The target is the NI8M subunit of mitochondrial NADH:ubiquinone oxidoreductase from Saccharomycetales.

Target sequence: MFSKIVFSNAVKELRFHLSQSGPESVTLKQFLTKNYSAIKSNNPQVPLLVREAHGVSPALYARFDYGRESKFELEGKDLNQINDILKTFAE

Starting nanobody, numbered sequentially along the chain: QVQLVESGGGLVQAGGSLRLSCAASGFTSRIIAMGWYRQAPGKEREFVAAILVSADYTYYADSVKGRFTISRDNAKNTVYLQMNSLKPEDTAVYYCAVLTRVGIPRGLEYDYWGQGTQVTVSS

In silico complex, binder last:
Amino acid sequence: MFSKIVFSNAVKELRFHLSQSGPESVTLKQFLTKNYSAIKSNNPQVPLLVREAHGVSPALYARFDYGRESKFELEGKDLNQINDILKTFAE
Amino acid sequence: QVQLVESGGGLVQAGGSLRLSCAASGFTSRIIAMGWYRQAPGKEREFVAAILVSADYTYYADSVKGRFTISRDNAKNTVYLQMNSLKPEDTAVYYCAVLTRVGIPRGLEYDYWGQGTQVTVSS
Repeated sequence: MFSKIVFSNAVKELRFHLSQSGPESVTLKQFLTKNYSAIKSNNPQVPLLVREAHGVSPALYARFDYGRESKFELEGKDLNQINDILKTFAE
Repeated sequence: QVQLVESGGGLVQAGGSLRLSCAASGFTSRIIAMGWYRQAPGKEREFVAAILVSADYTYYADSVKGRFTISRDNAKNTVYLQMNSLKPEDTAVYYCAVLTRVGIPRGLEYDYWGQGTQVTVSS
């Protein structure tokens, strides 16, 4: 369904936050269930972390050089929108 | 030649509205993000809003959330800033910026900057 994504070497880590049971994280969980393995296989050198915590909103954190991070709030995003956000890190 | 052409600044009373535009032309690289920054006299330039072009994902400074809206026109590489409920503290020179490398959309490392347009909000 989604095209292959190869991240820029500027991206040092991607970290997803989500709630295991919260309804606002359902779409992000679906996205990861479908796509995590392919994304990781295409980007083996980039840590692709998934963190669960009670009561958290779904989010993506991208880490760059010098510990700098960008946060992307994912509540209300559909599968295509989440994929389009990941494409911003593609070379 | 790369150009960023800003327009829409001016004088407005508190509570009023303005719409800023920035037309980007001459880019041969992919545009990652387009953003707005502002600088008041004696202050550092500060982030206002940004939009990620491929995702239409938007960022706002806390001080403008709910009052300002960033948007863009894909066909023209033009970004807009709709500024509502303006306050005297919004008075500043507003700069358009373009990021062409993968990076942080609310940082100061944008590759290209406009000349700025003055926004003055009177009491």

All structures, and all judgments of whether binding rises, falls or holds, are computed rather than measured.

## Variant 1: S54->L

S54, in the binder's CDR2, only grazes target residues D84 and T88. Introduced into the starting sequence, S54->L produces a predicted gain in binding. The leucine rests against target D84 and K87, and binder R30 adds a hydrogen bond to the backbone of target T88. The longer, nonpolar side chain probably covers helix surface that serine cannot reach. This variant becomes the parent sequence.

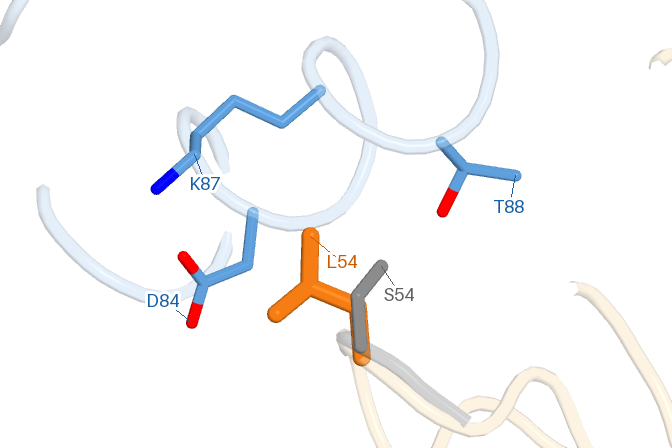
S54->L beside target D84, K87 and T88, with the old side chain in gray, the new one in orange and the target's residues in blue. The close-ups each come from a single predicted structure, whose polar contacts are dashed; only those that persist from model to model count as bonds in the text.

## Variant 2: Y59->N and I104->L

Binder Y59, in CDR2, hydrogen-bonds to the backbone of target K71, while I104, in CDR3, lies against target F64 and R68. Carrying Y59->N and I104->L, the binder is expected to attach less firmly. N59 holds no lasting contact, and L104 merely brushes R68. Either loss could be responsible, and neither substitution is kept.

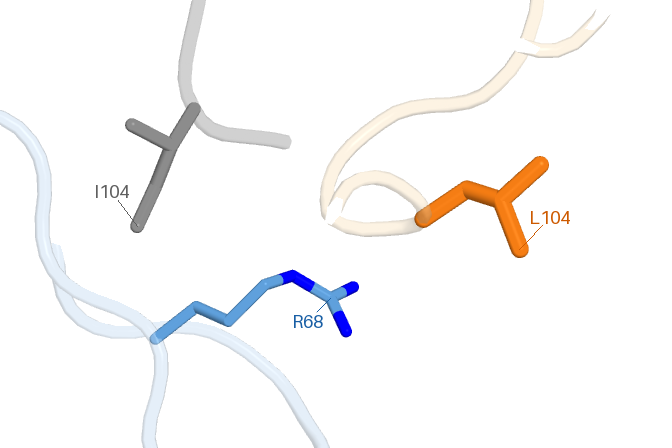
I104->L near target R68, with the old binder superimposed on the new pose.

## Variant 3: G107->S

G107, in the binder's CDR3, has no stable contact with the target. With G107->S, the binder is predicted to bind about as before. Serine also stays clear of the target, which probably explains the indifference. The parent sequence keeps its glycine.

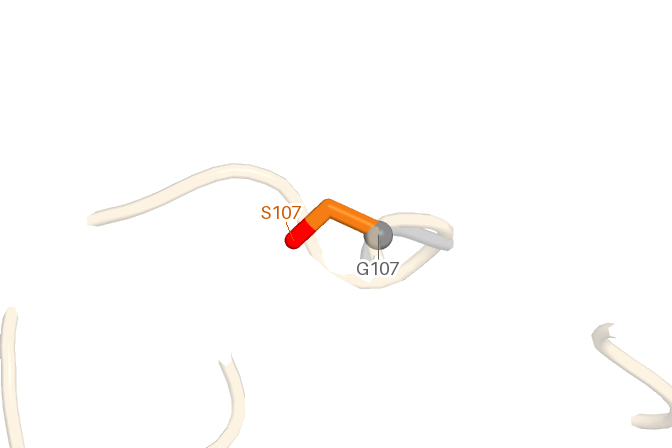
G107->S, with no target residue near enough to be drawn.

## Variant 4: Y57->S and Y59->N

Binder Y57, in CDR2, lies against target F72 and K77 and hydrogen-bonds to the backbone of E73; Y59 bonds to the backbone of target K71. Y57->S with Y59->N likely makes a far poorer binder than the parent sequence, and no reliable pose emerges. Removing both rings plausibly strips away much of the grip on this target strand. Both are discarded.

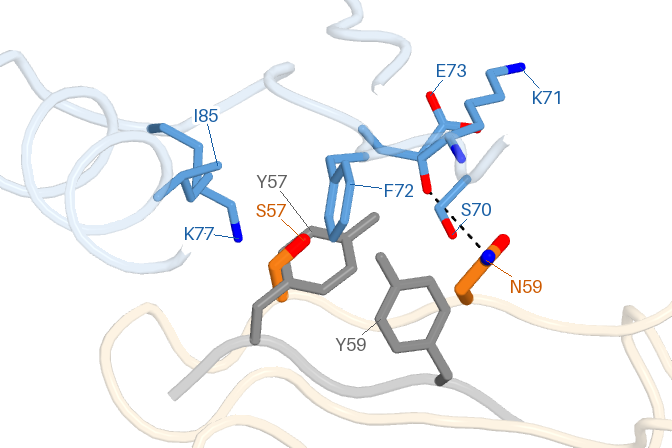
Y57->S and Y59->N beside target S70, K71, F72, E73, K77 and I85.

## Variant 5: L54->K and I104->V

Binder L54 contacts target D84 and K87, and I104 contacts target F64 and R68. Together, L54->K and I104->V are a predicted loss for binding. Valine retains both partners, while lysine still touches K87 but brings a like charge close to it. Repulsion is a reasonable explanation, although the smaller valine may also contribute. The parent sequence is unchanged.

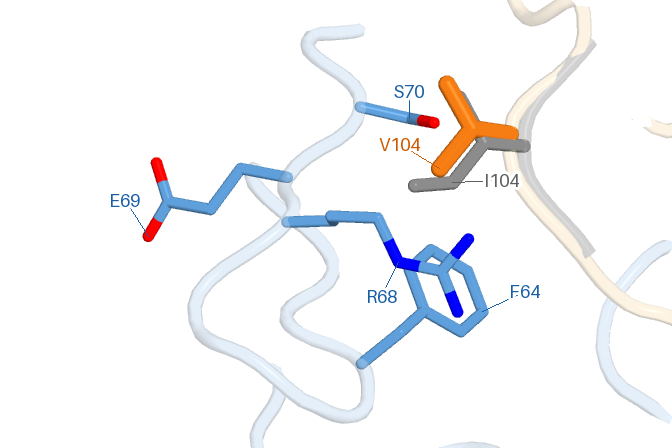
I104->V beside target F64, R68, E69 and S70.

## Variant 6: V102->A

V102, in the binder's CDR3, nestles against target S8 and F89. Introduced into the parent sequence, V102->A produces a large loss in predicted binding. Alanine only skims target S8, A10 and F64, and no longer reaches F89. This lone substitution suggests that valine's two methyl groups fill an important, partly hydrophobic space. Valine stays.

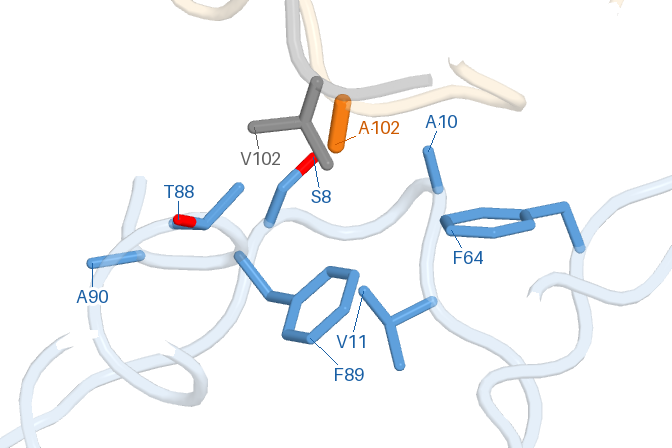
V102->A among target S8, A10, V11, F64 and F89.

## Variant 7: L54->Q, V102->P and I104->D

In the parent sequence, L54 meets target D84 and K87, V102 meets S8 and F89, and I104 meets F64 and R68. Carrying L54->Q, V102->P and I104->D, the binder is expected to attach much less firmly. Glutamine preserves both contacts, but proline loses F89, and aspartate only brushes target F64, E69 and S70. Weaker nonpolar contact from CDR3 is a likely cause, though the effects cannot be separated. None is retained.

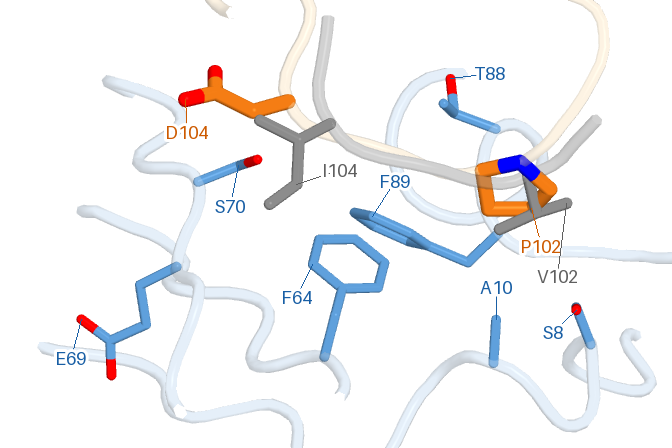
V102->P and I104->D near target S8, F64, E69, S70 and F89.

## Variant 8: L52->D

L52, in the binder's CDR2, sits against target F72 and T88. With L52->D, the binder is predicted to bind far less readily, and its placement becomes uncertain. Burying a carboxylate beside a phenyl ring would cost hydration without supplying an opposite charge, which may explain the result. Leucine remains.

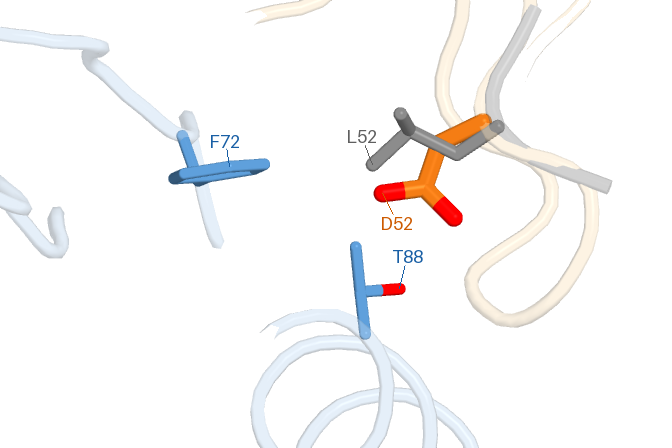
L52->D near target F72 and T88, with the variant superimposed on the earlier design's pose.

## Variant 9: L52->W, Y57->F and V102->P

Binder L52 touches target F72 and T88; Y57 touches F72 and K77 and bonds to the E73 backbone; V102 touches S8 and F89. The combination of L52->W, Y57->F and V102->P likely gives a far poorer binder, for which no dependable complex is modelled. Tryptophan may be too bulky, phenylalanine lacks a hydroxyl for hydrogen bonding, and proline constrains the loop. Any of these could matter, and all are dropped.

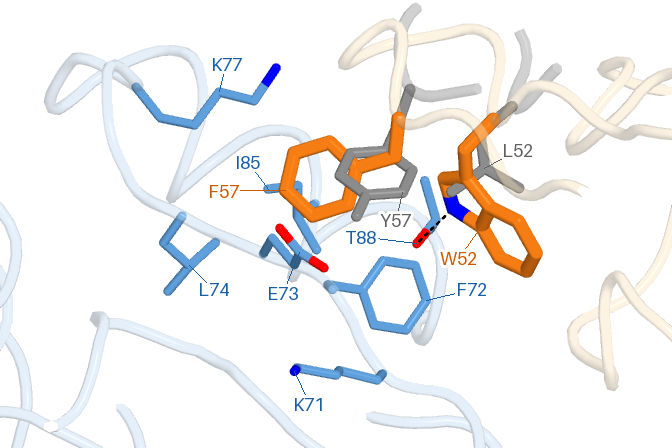
Y57->F and L52->W beside target F72, E73, K77, I85 and T88.

## Variant 10: Y57->N and I104->R

Binder Y57 engages target F72, E73 and K77, and I104 covers target F64 and R68. Y57->N with I104->R is a large predicted loss for binding, leaving no trustworthy pose. Asparagine removes the aromatic surface, and arginine would bring positive charge toward R68, so both may do harm. The parent sequence stands.

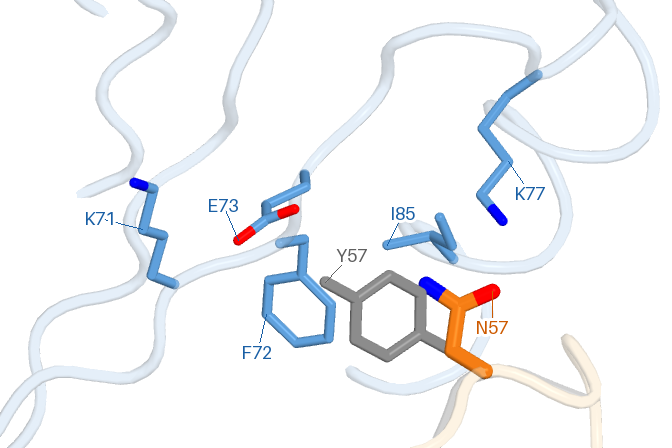
Y57->N near target F72, E73, K77 and I85, with the variant superimposed on the earlier design's pose.

## Variant 11: D56->N, I104->P and L108->D

Binder D56, in CDR2, and L108, in CDR3, make no persistent target contact, whereas I104 adjoins target F64 and R68. Introduced into the parent sequence, D56->N, I104->P and L108->D produce a predicted gain in binding. Proline keeps both contacts, D108 lightly touches R68, and N56 stays off the target. Binder V102 also gains contact with target A10. Proline may stiffen the loop in a useful shape, and aspartate may complement R68, but the credit belongs to the set. All three enter the parent sequence.

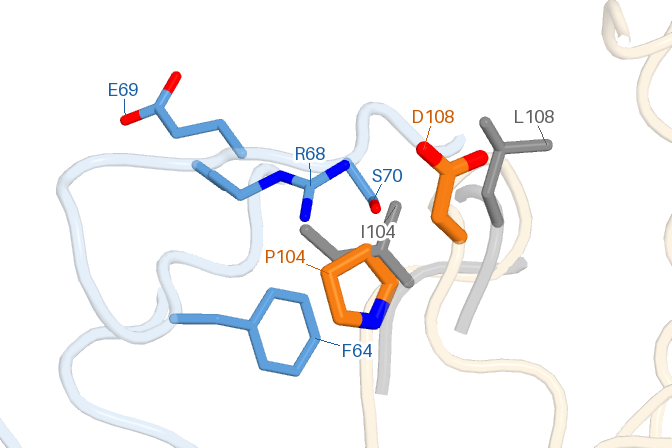
I104->P and L108->D near target F64, R68, E69 and S70.

## Variant 12: P104->R

Binder P104 now rests against target F64 and R68. Carrying P104->R, the binder is expected to attach much less firmly, and no convincing pose is found. Here arginine is tested alone, and a long, positive side chain appears ill suited to a site next to the target's own arginine. Proline is kept.

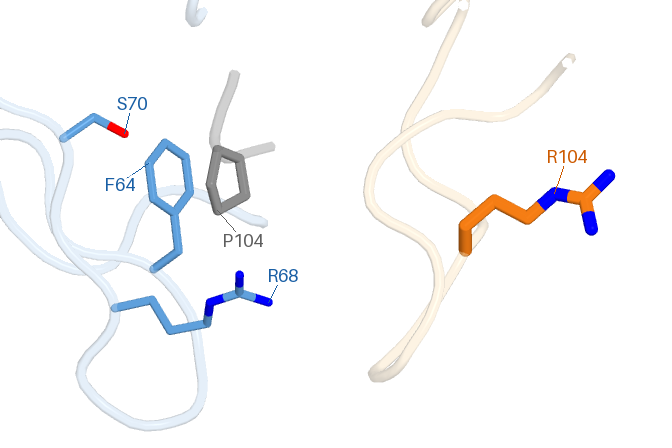
P104->R near target F64, R68 and S70, with the variant superimposed on the earlier design's pose.

## Variant 13: P104->L and G107->Q

Binder P104 contacts target F64 and R68, while G107 has no regular partner. With P104->L and G107->Q, the binder is predicted to bind less readily. Q107 remains free, leucine reaches target F64, R68, E69 and S70, and binder R106 also meets R68. However, binder Y59 loses its bond to target K71, and V102 loses target A10. The added contacts may come at the price of a shifted fit. Neither substitution is adopted.

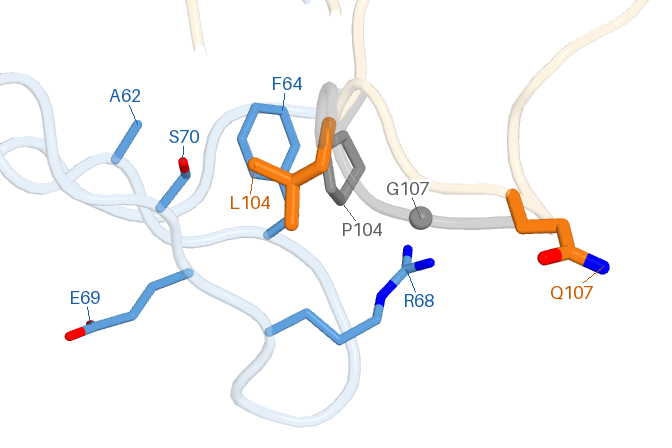
P104->L and G107->Q, shown with target F64, R68, E69 and S70.

## Variant 14: G103->D

G103, in the binder's CDR3, makes only glancing contact with target F64. G103->D likely yields a far poorer binder than the parent sequence. The aspartate presses against F64 and forms a salt bridge with target R68, but binder E109 loses its own bridge to R68. Binder Y59 and V102 also lose target K71 and A10, respectively. The new side chain seems to displace an existing interaction and disturb the loop's fit. Glycine stays.

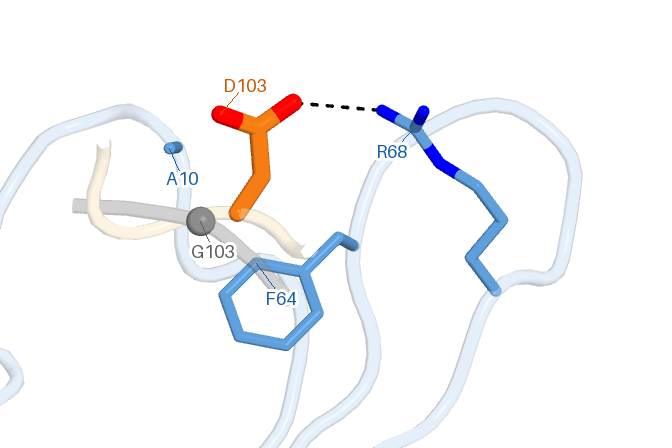
G103->D beside target A10, F64 and R68.

## Variant 15: L54->H and Y57->D

Binder L54 lies against target D84 and K87; Y57 contacts target F72, K77 and I85 and bonds to the E73 backbone. L54->H with Y57->D is a large predicted loss for binding. Histidine only grazes D84. Aspartate forms a salt bridge with K77 and keeps I85 but gives up F72 and E73, while binder Y59 loses its bond to target K71. The new ion pair apparently cannot repay these losses, and both substitutions are rejected.

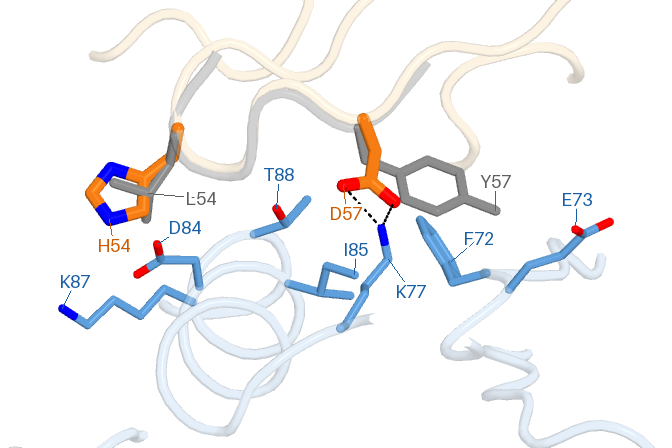
Y57->D and L54->H near target F72, E73, K77, D84, I85 and K87.

## Variant 16: Y59->I and R106->T

Binder Y59 bonds to the backbone of target K71 and touches F72, while R106, in CDR3, has no settled contact. Introduced into the parent sequence, Y59->I and R106->T produce a predicted gain in binding. Isoleucine only brushes F72 and threonine stays off the target, but binder P105 now rests against F72. The substituted residues' own contacts do not explain the gain; better seating of CDR3 might. The K71 hydrogen bond appears dispensable in this setting, and both substitutions join the parent sequence.

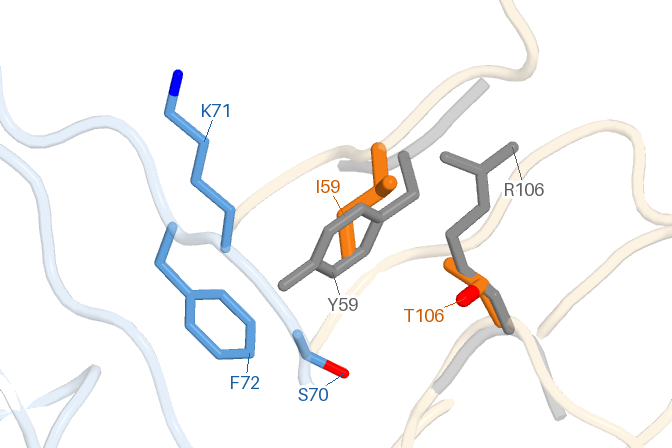
Y59->I and R106->T near target S70, K71 and F72.

## Variant 17: Y57->P, G103->D and G107->F

Binder Y57 engages target F72, E73, K77 and I85, G103 skims target F64, and G107 has no consistent contact. Carrying Y57->P, G103->D and G107->F, the binder is expected to attach much less firmly, and its position cannot be assigned with confidence. G103->D is already unfavorable alone, and losing the tyrosine probably adds to the damage; the role of F107 is unknown. None is carried forward.

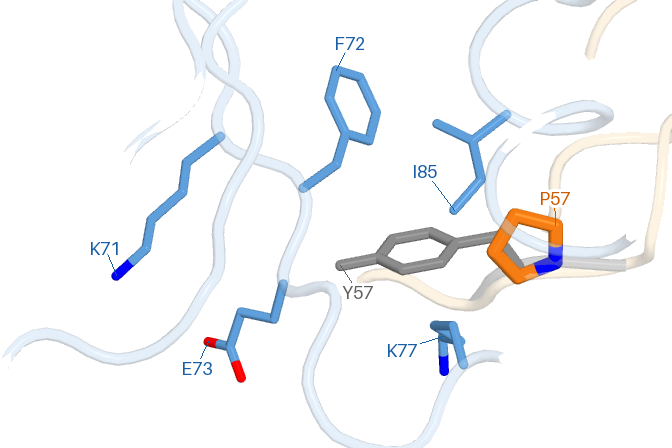
Y57->P near target F72, E73, K77 and I85, with the variant superimposed on the earlier design's pose.

## What the target wants from a binder

The best design is variant 16, which combines S54->L, D56->N, Y59->I, I104->P, R106->T and L108->D. Its interface is modelled with confidence, and it is predicted to bind far better than the starting nanobody.

Final sequence: QVQLVESGGGLVQAGGSLRLSCAASGFTSRIIAMGWYRQAPGKEREFVAAILVLANYTIYADSVKGRFTISRDNAKNTVYLQMNSLKPEDTAVYYCAVLTRVGPPTGDEYDYWGQGTQVTVSS

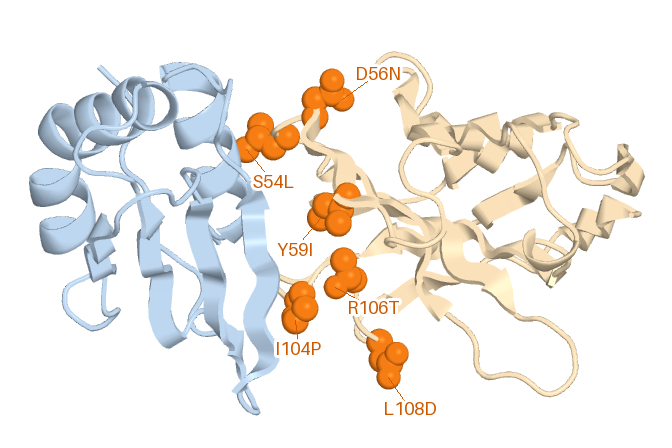
The final complex, with the target in pale blue, the binder in pale orange and the side chains that differ from the start as orange spheres.

The predictions favor nonpolar side chains of well-matched size at the center of the interface. Binder L52 covers target F72 and T88, L54 and A55 line the helix at D84, I85 and K87, and V102 fills the space by S8, A10 and F89. In CDR3, G103 is best left small, P104 suits target F64 and R68, and P105 meets F72. Tyrosine is favored at binder position 57, where it combines broad contact with a hydrogen bond to the target's E73 backbone. Every variant lacking it fares far worse, although each also carries other substitutions.

Polar interactions complete the modelled site. Binder R30, in CDR1, hydrogen-bonds to the backbone of target K87, T88 and A90, and both D108 and E109 form salt bridges with target R68. Binder positions 56, 59, 106 and 107 appear more tolerant of change.

The predictions argue against aspartate at binder positions 52 and 103, a smaller side chain at 102, arginine at 104 and, less certainly, lysine at 54. A new salt bridge or an extra contact is not favored when it unsettles the fit around it.